The starting design was a nanobody of 118 residues directed at dTMP kinase, an enzyme that phosphorylates thymidine monophosphate. Its placement on the target was uncertain, so none of its contacts could be trusted. All structures and binding effects described here were predicted, and none was measured.

Target sequence: MATAAVHLLQLHMYNERSTGIGQLISSYLEKKLDLQDNAVHLLFTANRWELQPKMIKLLEAGVTLVVDRYSFSGVAFSSAKNGVDLQWCKQPEVGLPKPDLVMYLNIPSSVAATRGQFGEERYEKEEFQKKVANVYEVLKEDNWKELDANKSVEDLQREIFNITTSVVDESGLVSSESIGKLWTEQD

Starting nanobody: QVKLEESGGGLVQAGGSLRLSCAASGSVFFIYDMGWFRQAPGKEREFVADILVEFFESYYADSVKGRFTIYRDNYKNTVYLQMNSLKPEDTAVYYCNAQLYGRKEGYWGQGTQVTVSS

This is the structural model for those sequences.
């Protein structure tokens, strides 16, 4: 049985800093390492794959996994950034464990940051975030739950806990079923 | 809920470098977009740089692009501003800012003075 979550506050990749790949990712994020965009995407994907055996082992042992950021964030980031093709970004992720639940944290546009508040730099930020949101709309599937993030951290955490607990209860407790695989196409 | 404490300011000659730090305590640091703003005497507070919680994407004011680098370490609850090739016009009080999920209003530090002499 697999359970995963996508949080608006996903920096979970830092939890994997102990690996060689994880250390390279940290160096990239801290601006200590410059990498070509395709290479960056593959580095994050490799980090997910190196953890896949541990994920499978835990899932088969009946452990519920809460994953902060997953393939969806990686694909959304890479495809929204200069010219990396969406289909290309998805291919190396194919076959990773498929989450039972994806939670997408969103804030209503009416409370989003005001365009132009501090000049052109704010405009660029909003354009990037809009591109990312558009990719998420393309990636959405039936196992996604969109949450309104315009609330206190405590209320949001409580809502996430309630939704997660409900999904775990509904899916049963036995993991004798096959673990789903990400983006395995019918075609 | 979030307390922000800046450090690393000081006096430096033109062409020099400084690194500002902003340590966050209190609430969950990793849910905030972090940024730096500055205010010179007699001027309005202006944007310098920010770094989103989402993918650590960074944005800079035109006046500092190529010279300043913002980065964050969520493990240490700290955001940094590396300032290189400093100019006298960079003289200002620099403020750290934390904003929740695109909201305008957020938390501010008390500021750290940066003075660049010619």
């Amino acid at each position: 049985m697999a359970t995963a979550a996508v949080h608006l506050l996903q920096l979970h990749m830092y939890n994997e800093r102990s690996t060689g790949i994880g250390q390279l990712i940290s160096s990239y994020l801290e601006k200590k390492l410059d990498l070509q965009d395709n290479a960056v995407h593959l580095l994050f994907t490799a980090n997910r794959w190196e953890l896949q055996p541990k994920m499978i082992k835990l899932l088969e042992a009946g452990v519920t996994l809460v994953v902060d950021r997953y393939s969806f964030s990686g694909v959304a980031f890479s495809s929204a950034k200069n010219g990396v093709d969406l289909q290309w970004c998805k291919q190396p992720e194919v076959g990773l464990p498929k989450p039972d639940l994806v939670m997408y944290l969103n804030i209503p546009s009416s409370v989003a940051a005001t365009r132009g508040q501090f000049g052109e730099e704010r405009y660029e930020k909003e354009e990037f975030q809009k591109k990312v949101a558009n990719v998420y709309e393309v990636l959405k599937e039936d196992n996604w739950k969109e949450l309104d993030a315009n609330k206190s951290v405590e209320d949001l955490q409580r809502e996430i806990f309630n939704i997660t607990t409900s999904v775990v209860d509904e899916s049963g407790l036995v993991s004798s079923e096959s673990i789903g695989k990400l983006w395995t196409e019918q075609d | 809920q979030v307390k922000l404490e800046e450090s690393g300011g000081g006096l430096v000659q033109a062409g020099g470098s400084l690194r500002l730090s902003c340590a966050a305590s209190g609430s969950v640091f990793f849910i905030y977009d972090m940024g730096w703003f500055r205010q010179a005497p007699g001027k309005e507070r202006e944007f310098v740089a920010d770094i989103l919680v989402e993918f650590f994407e960074s944005y800079y004011a035109d006046s500092v692009k190529g010279r300043f680098t913002i980065y964050r370490d969520n493990y240490k609850n700290t955001v940094y501003l590396q300032m290189n090739s400093l100019k006298p016009e960079d003289t200002a009080v620099y403020y750290c800012n934390a904003q929740l999920y695109g909201r305008k209003e957020g938390y501010w530090g008390q500021g750290t003075q940066v003075t660049v002499s010619s």

Residues are numbered sequentially along each chain, without an antibody numbering scheme. Each design was built on the current lead, the best sequence up to that point.

The first design put leucine in place of Glu54 and aspartate in place of Ser58, both in the binder's CDR2 and neither with known partners. After these mutations, the binder was predicted to hold the target more loosely than the starting design did. Its position remained unsettled, so no contact could explain the loss.

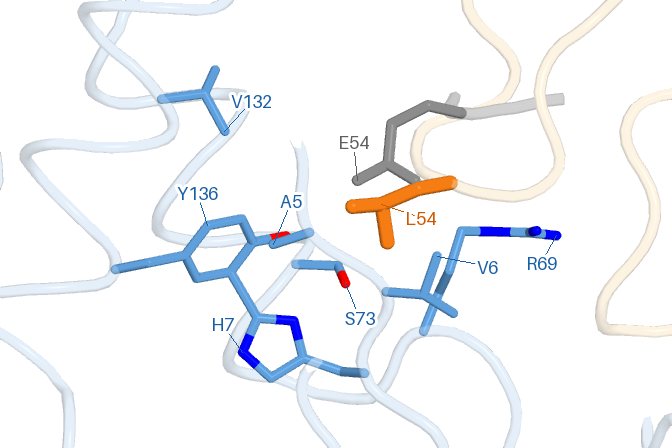
Leucine in place of Glu54 near the target's Arg69, Ser73 and Tyr136, with the old side chain gray, the new one orange and target residues blue. Each close-up shows one of several predicted models, with close polar atoms joined by dashes; a bond that most other predictions lack is treated as absent in the text.

Next came arginine in place of Ile31 in CDR1 and threonine in place of Asp50 in CDR2, again without reliable contacts to start from. This variant engaged the target less strongly than the current lead in the prediction. It too lacked a dependable placement, leaving the cause unknown.

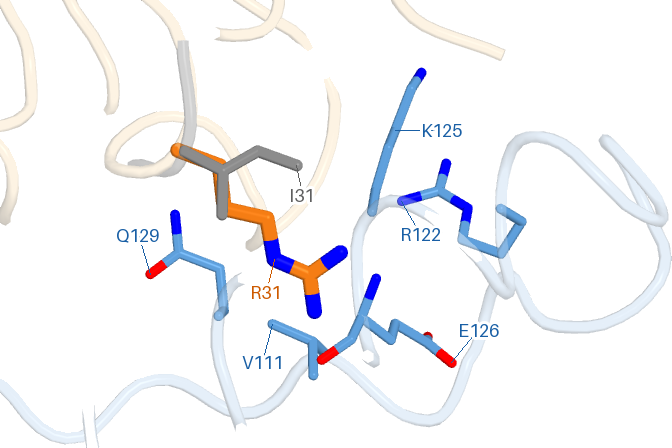
Arginine in place of Ile31 near the target's Arg122, Lys125 and Glu126, with the old binder laid onto the new pose.

Phenylalanine in place of Ile31 was then paired with arginine in place of Lys104 in CDR3, neither old residue having an established partner. Once these were introduced, the nanobody was modelled as neither a tighter nor a weaker binder. How it sat was still unclear, and the starting design remained the current lead.

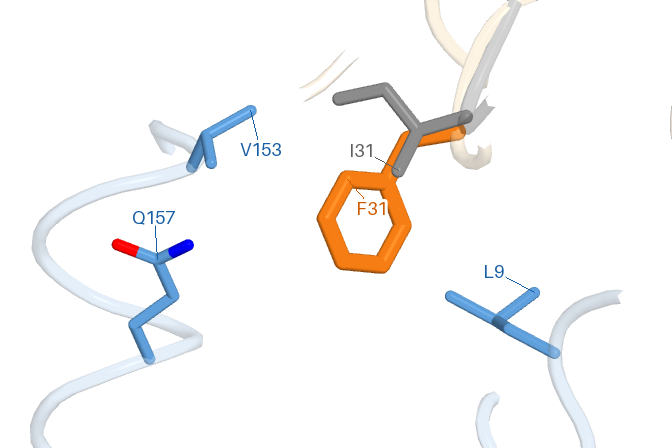
Phenylalanine in place of Ile31, with the target's Leu9, Val153 and Gln157.

Another design placed arginine in place of Tyr32 in CDR1 and leucine in place of Gln99 in CDR3, where contacts were likewise undefined. Predicted affinity rose sharply, and this became the current lead. The binder now had a credible placement, with Leu99 against the target's loop residue Arg115, whose long aliphatic stem can suit a nonpolar neighbor. Arg32 lay near the target's Lys125, a normally unfavorable meeting of positive charges. Leucine therefore seemed the likelier contributor, though neither mutation was tested alone.

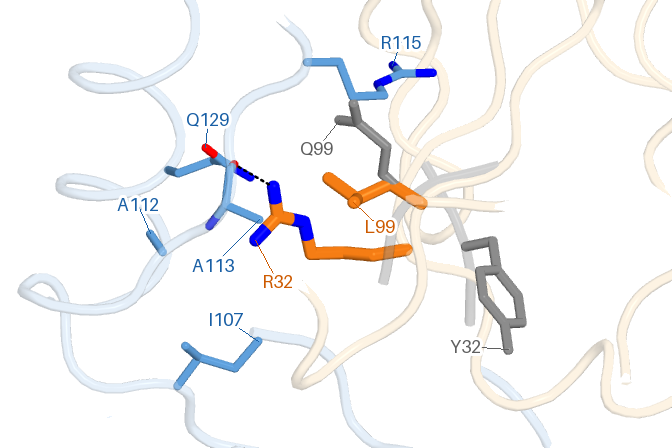
Arginine in place of Tyr32 and leucine in place of Gln99 near the target's Ile107, Ala112 and Arg115, with the old binder laid onto the new pose.

In CDR2, aspartate went in place of Phe56 and proline in place of Ser58. Phe56 had rested against the target's Leu29 and Phe44, while Ser58 grazed its Lys31. After these mutations, the binder was expected to hold on more tightly, and both were kept. Asp56 still met Leu29 and formed a salt bridge with the target's Arg69, plausibly a better use of this position, while Pro58 only brushed Lys31. The binder's Arg32 also escaped the target's Lys125, although Leu52 lost touch with that lysine and Glu57 with the target's Phe128.

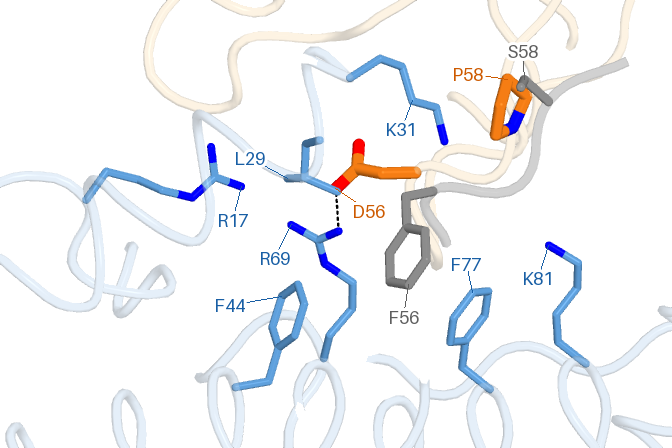
Aspartate in place of Phe56 and proline in place of Ser58, with the target's Leu29, Lys31, Phe44 and Arg69.

The next design had tyrosine in place of Asp33 in CDR1 and tryptophan in place of Asn97 at the base of CDR3. Asp33 had formed a salt bridge with the target's Lys125, and Asn97 had lain against its Arg115 and hydrogen bonded to it. The variant was computed to engage about as strongly as the current lead and was not adopted. Tyr33 leaned on Lys125 and hydrogen bonded to the target's Gln129, while Trp97 met its Thr114. These contacts may have offset the lost ones, which included those from the binder's Asp50 and Leu99 to Arg115.

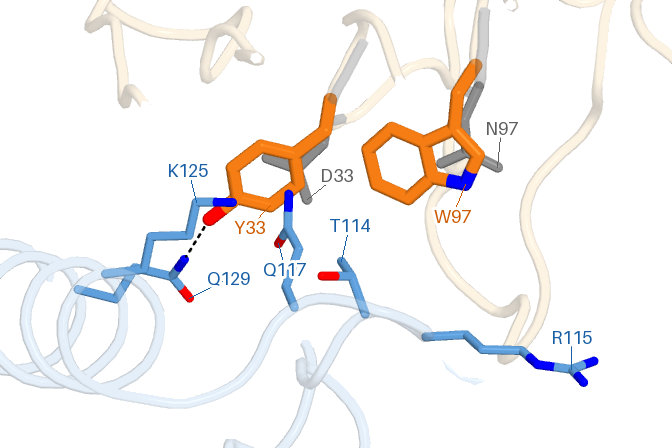
Tyrosine in place of Asp33 and tryptophan in place of Asn97, with the target's Thr114, Arg115, Lys125 and Gln129.

Glutamate was then tried in place of both Asp33, the partner of the target's Lys125, and Arg103, a CDR3 residue with no consistent contact. With these introduced, the nanobody became a tighter binder in the model and took over as the current lead. Glu33 formed salt bridges with the target's Arg115 as well as Lys125, probably because glutamate reaches one carbon farther than aspartate. Glu103 settled against the target's Val153, and the binder's Leu52 regained Lys125. The two mutations' shares could not be separated.

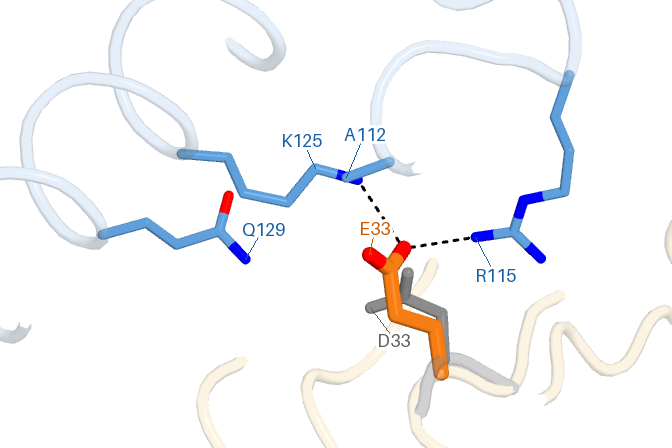
Glutamate in place of Asp33, with the target's Arg115 and Lys125.

Tryptophan in place of Glu54 was combined with glutamate in place of Leu99. Glu54 had touched the target's Arg69 and Tyr136 and hydrogen bonded to its Ser73 and Tyr136, while Leu99 lay on its Arg115. Predicted affinity fell relative to the current lead. Trp54 spread over the target's Ala5, Val6, Asp68 and Arg69, with hydrogen bonds to Arg69 and Ser73, but gave up Tyr136. Glu99 found no lasting partner, and the binder's Glu57 left the target's Phe77. Apparently, an acid near Arg115 did not guarantee a salt bridge.

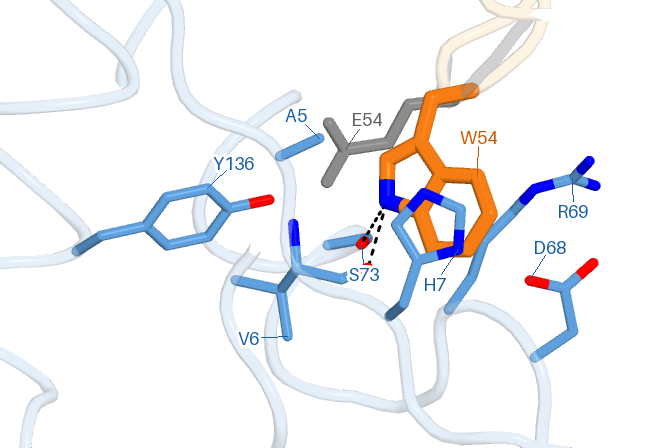
Tryptophan in place of Glu54, with the target's Ala5, Val6, Asp68, Arg69, Ser73 and Tyr136.

The following design carried tryptophan in place of Phe55 in CDR2 and arginine in place of Glu103. Phe55 had nestled among the target's helical residues Ser73, Phe77, Phe128 and Val132, and Glu103 had met its Val153. The binder was predicted to hold on about as tightly as the current lead, which was retained. Trp55 kept those neighbors and added a hydrogen bond to the target's Tyr136, suggesting room for a larger aromatic ring. Arg103 merely skimmed the target's Val111, so a gain and a loss could have cancelled.

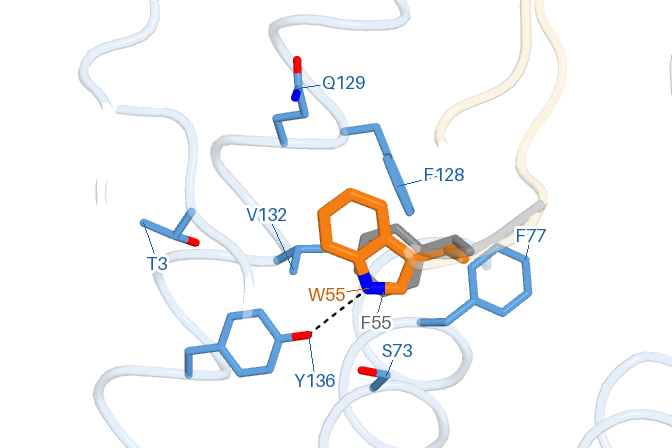
Tryptophan in place of Phe55, with the target's Ser73, Phe77, Phe128, Val132 and Tyr136.

Leucine in place of Glu54 returned, now with histidine in place of Pro58. The glutamate had hydrogen bonded to the target's Ser73 and Tyr136, and the proline had brushed its Lys31. This variant engaged the target far less strongly than the current lead in the model. Leu54 lay against the target's Arg69 and Ser73, but its side chain could not hydrogen bond. His58 gained a hydrogen bond to Lys31. Losing the polar anchor probably mattered, though proline's stiffening of the loop may also have been missed.

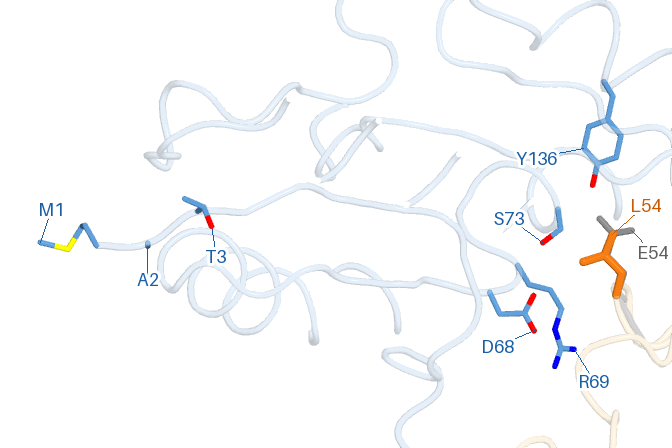
Leucine in place of Glu54, with the target's Arg69, Ser73 and Tyr136.

Aspartate in place of Leu52 in CDR2 came with asparagine in place of Lys104. Leu52 had covered the target's Lys125, Phe128 and Gln129, whereas Lys104 hardly reached its Val111. Once these were introduced, the nanobody was expected to be a weaker binder. Asn104 remained peripheral, and Asp52 kept only a glancing contact with Phe128, so this spot likely needed nonpolar bulk. The binder's Arg32 gained the target's Ile107, but Phe30 and Tyr59 lost the target's Ile160 and Glu124, respectively.

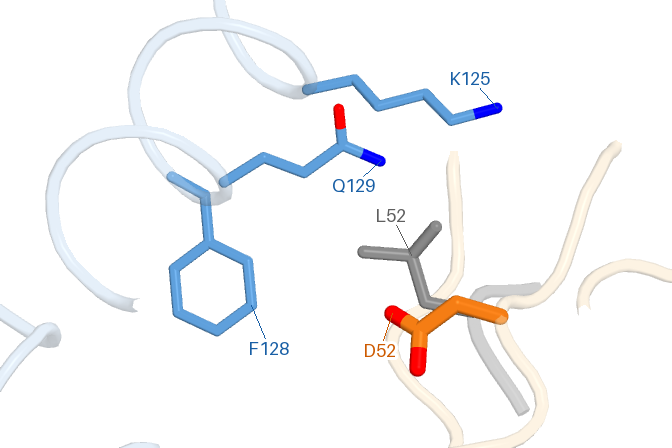
Aspartate in place of Leu52, with the target's Lys125, Phe128 and Gln129.

Another design used tyrosine in place of Arg32 and glutamate in place of Asp50. Arg32 had grazed the target's Ile107 and Ala112, while Asp50 formed salt bridges with its Arg115 and Lys125 and a hydrogen bond with Gln117. Computed affinity stayed about level, and the current lead stood. Tyr32 rested on Ile107, and Glu50 kept the salt bridges without the hydrogen bond. Negative charge at position 50 seemed to matter more than side-chain length.

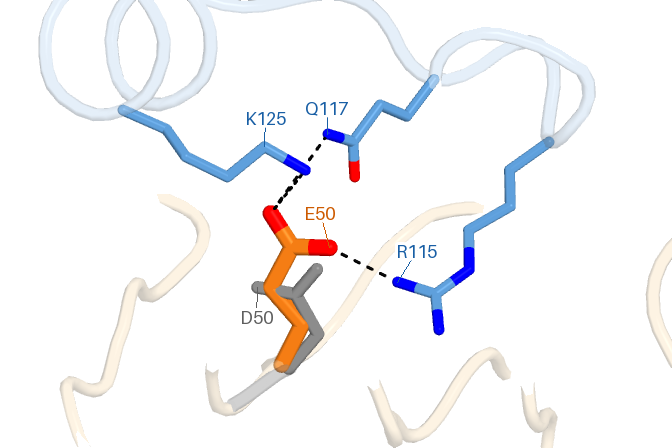
Glutamate in place of Asp50, with the target's Arg115, Gln117 and Lys125.

Glutamine in place of Tyr59 in CDR2 was tested with leucine in place of Gly102 in CDR3. Tyr59 had lain along the target's Glu124 and Lys125, and Gly102 had made a backbone-to-backbone hydrogen bond with its Ala149. After these mutations, the predicted grip was looser than the current lead's. Gln59 retained only Lys125. Leu102 reached the target's Val153, but the backbone bond vanished, as did the binder's contacts from Tyr101 to Ala149 and Glu103 to Val153. Glycine may have let the loop approach more closely.

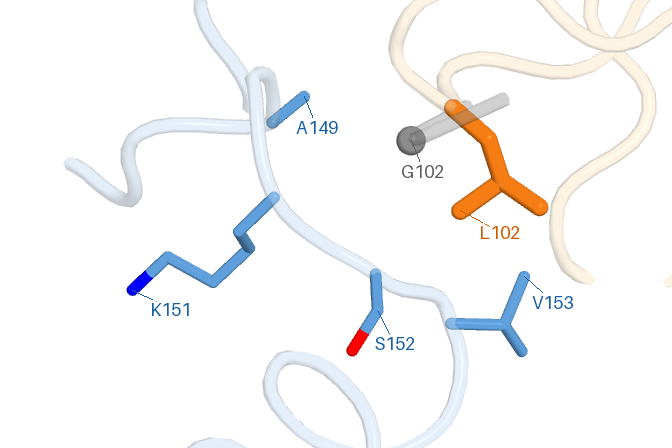
Leucine in place of Gly102, with the target's Ala149, Lys151 and Val153.

Serine in place of Asp50 and leucine in place of Phe55 altered the partner of the target's Arg115 and Lys125 and the ring beside its Phe77 and Phe128. The variant was modelled to engage far less strongly than the current lead. Ser50 touched the target's Phe118 but formed no salt bridges, and the binder's Glu33 also lost Arg115. Leu55 kept the old neighbors and added the target's Ala76 and a backbone hydrogen bond to Lys81. The broken charge network was a likely cause, though the missing ring may have contributed.

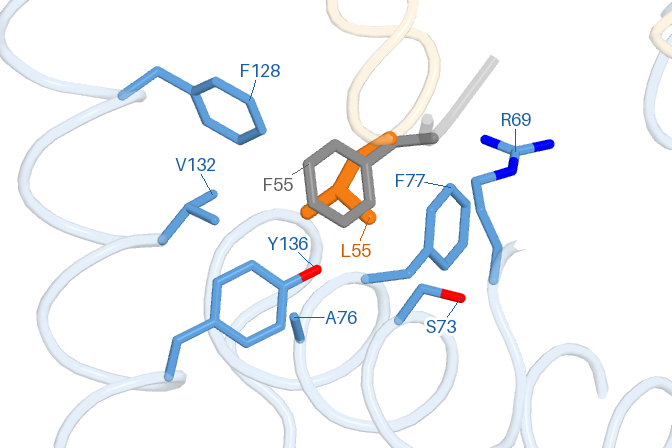
Leucine in place of Phe55, with the target's Ser73, Ala76, Phe77, Phe128 and Val132.

Valine then went in place of Tyr59, the neighbor of the target's Glu124 and Lys125, and leucine in place of Tyr101. That CDR3 tyrosine had touched the target's Met1, Ala2, Leu105 and Ala149, hydrogen bonding to the backbone of Met1 and Ala2. With both introduced, the nanobody became a weaker binder by prediction. Val59 exchanged Glu124 for the target's Glu121, and Leu101 held only Leu105 and Ala149. Lacking tyrosine's reach and hydroxyl, leucine presumably could not secure the start of the target chain.

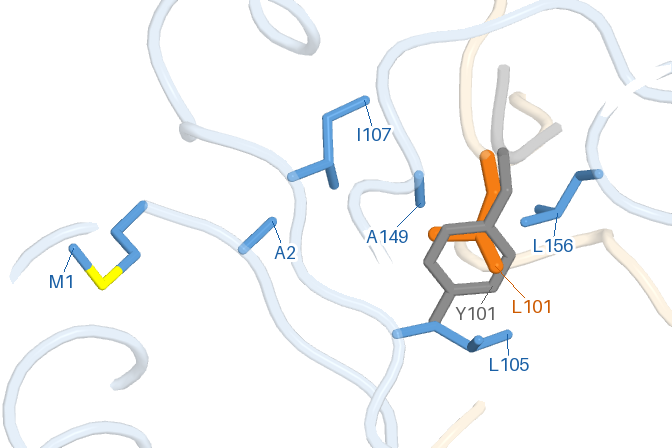
Leucine in place of Tyr101, with the target's Met1, Ala2, Leu105 and Ala149.

Tyrosine in place of Arg32, which skirted the target's Ile107 and Ala112, was also paired with aspartate in place of Glu103, which met its Val153. Predicted affinity remained about level, and the current lead was unchanged. Tyr32 again lay on Ile107, Asp103 just reached the target's Val111, and the binder's Tyr101 gained the target's Leu156. Both mutated positions appeared tolerant.

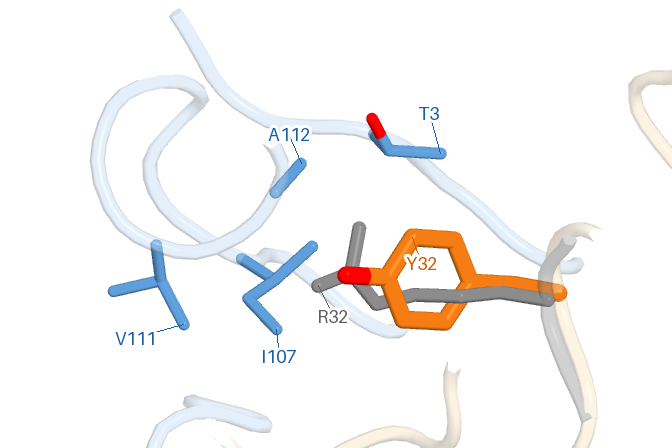
Tyrosine in place of Arg32, with the target's Ile107, Val111 and Ala112.

Tryptophan in place of Met34 in CDR1 accompanied isoleucine in place of Phe55. Met34 had only brushed the target's Arg115, while Phe55 contacted its Ser73, Phe77, Phe128 and Val132. After these mutations, the binder was expected to hold on far more loosely than the current lead. Trp34 made little more contact, and Ile55 kept just Phe77 and Phe128. The binder's Leu52 lost Phe128 and Asn97 stopped resting against Arg115, despite new contacts from Arg32 and Tyr101. Isoleucine probably filled the pocket poorly, but tryptophan at the usually inward-facing position 34 could also have disturbed the loops.

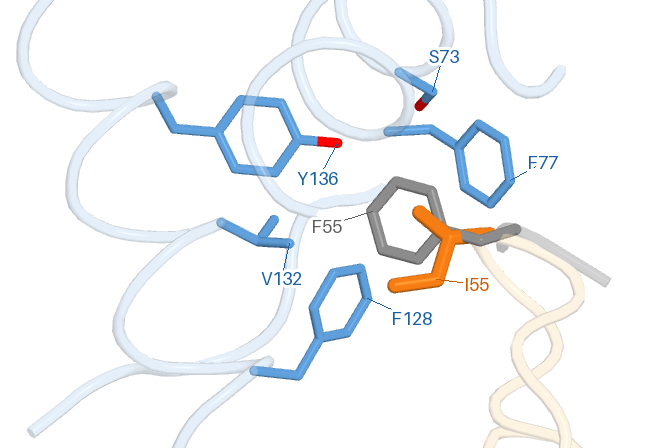
Isoleucine in place of Phe55, with the target's Ser73, Phe77, Phe128 and Val132.

The best design overall carried Arg32, Glu33, Asp56, Pro58, Leu99 and Glu103. It had a confidently modelled interface and was predicted to bind far better than the start.

Final nanobody: QVKLEESGGGLVQAGGSLRLSCAASGSVFFIREMGWFRQAPGKEREFVADILVEFDEPYYADSVKGRFTIYRDNYKNTVYLQMNSLKPEDTAVYYCNALLYGEKEGYWGQGTQVTVSS

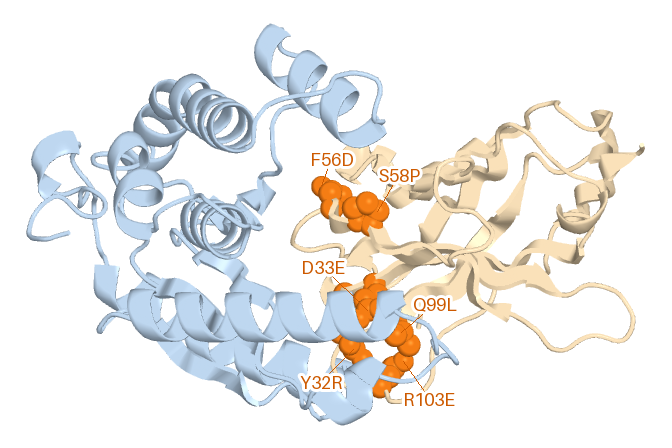
The whole final complex, with the target pale blue, the binder pale orange and side chains that differ from the start as orange spheres.

The predictions favored a binder that met the target's Arg115 and Lys125 with acids at positions 33 and 50, supported by leucine at 99. Around the target's Arg69, they favored aspartate at 56 and glutamate at 54, the latter hydrogen bonding to the target's Ser73 and Tyr136. The pocket lined by the target's Phe77, Phe128 and Val132 suited phenylalanine or tryptophan at binder position 55, with Leu52 and Tyr59 along the adjoining helix. In CDR3, Tyr101 and Gly102 held the region around the target's Ala149, while the binder's Phe30 covered the helix from the target's Val153 to Ile160. Binder positions 32 and 103 looked flexible.

The predictions argued against removing the acid at 50, placing nonpolar residues at 54, trading the aromatics at 55, 59 or 101 for smaller side chains, enlarging Gly102, or putting acids at 52 or 99 simply because a positive charge lay nearby. Since every design changed two residues, each of these preferences remained an inference.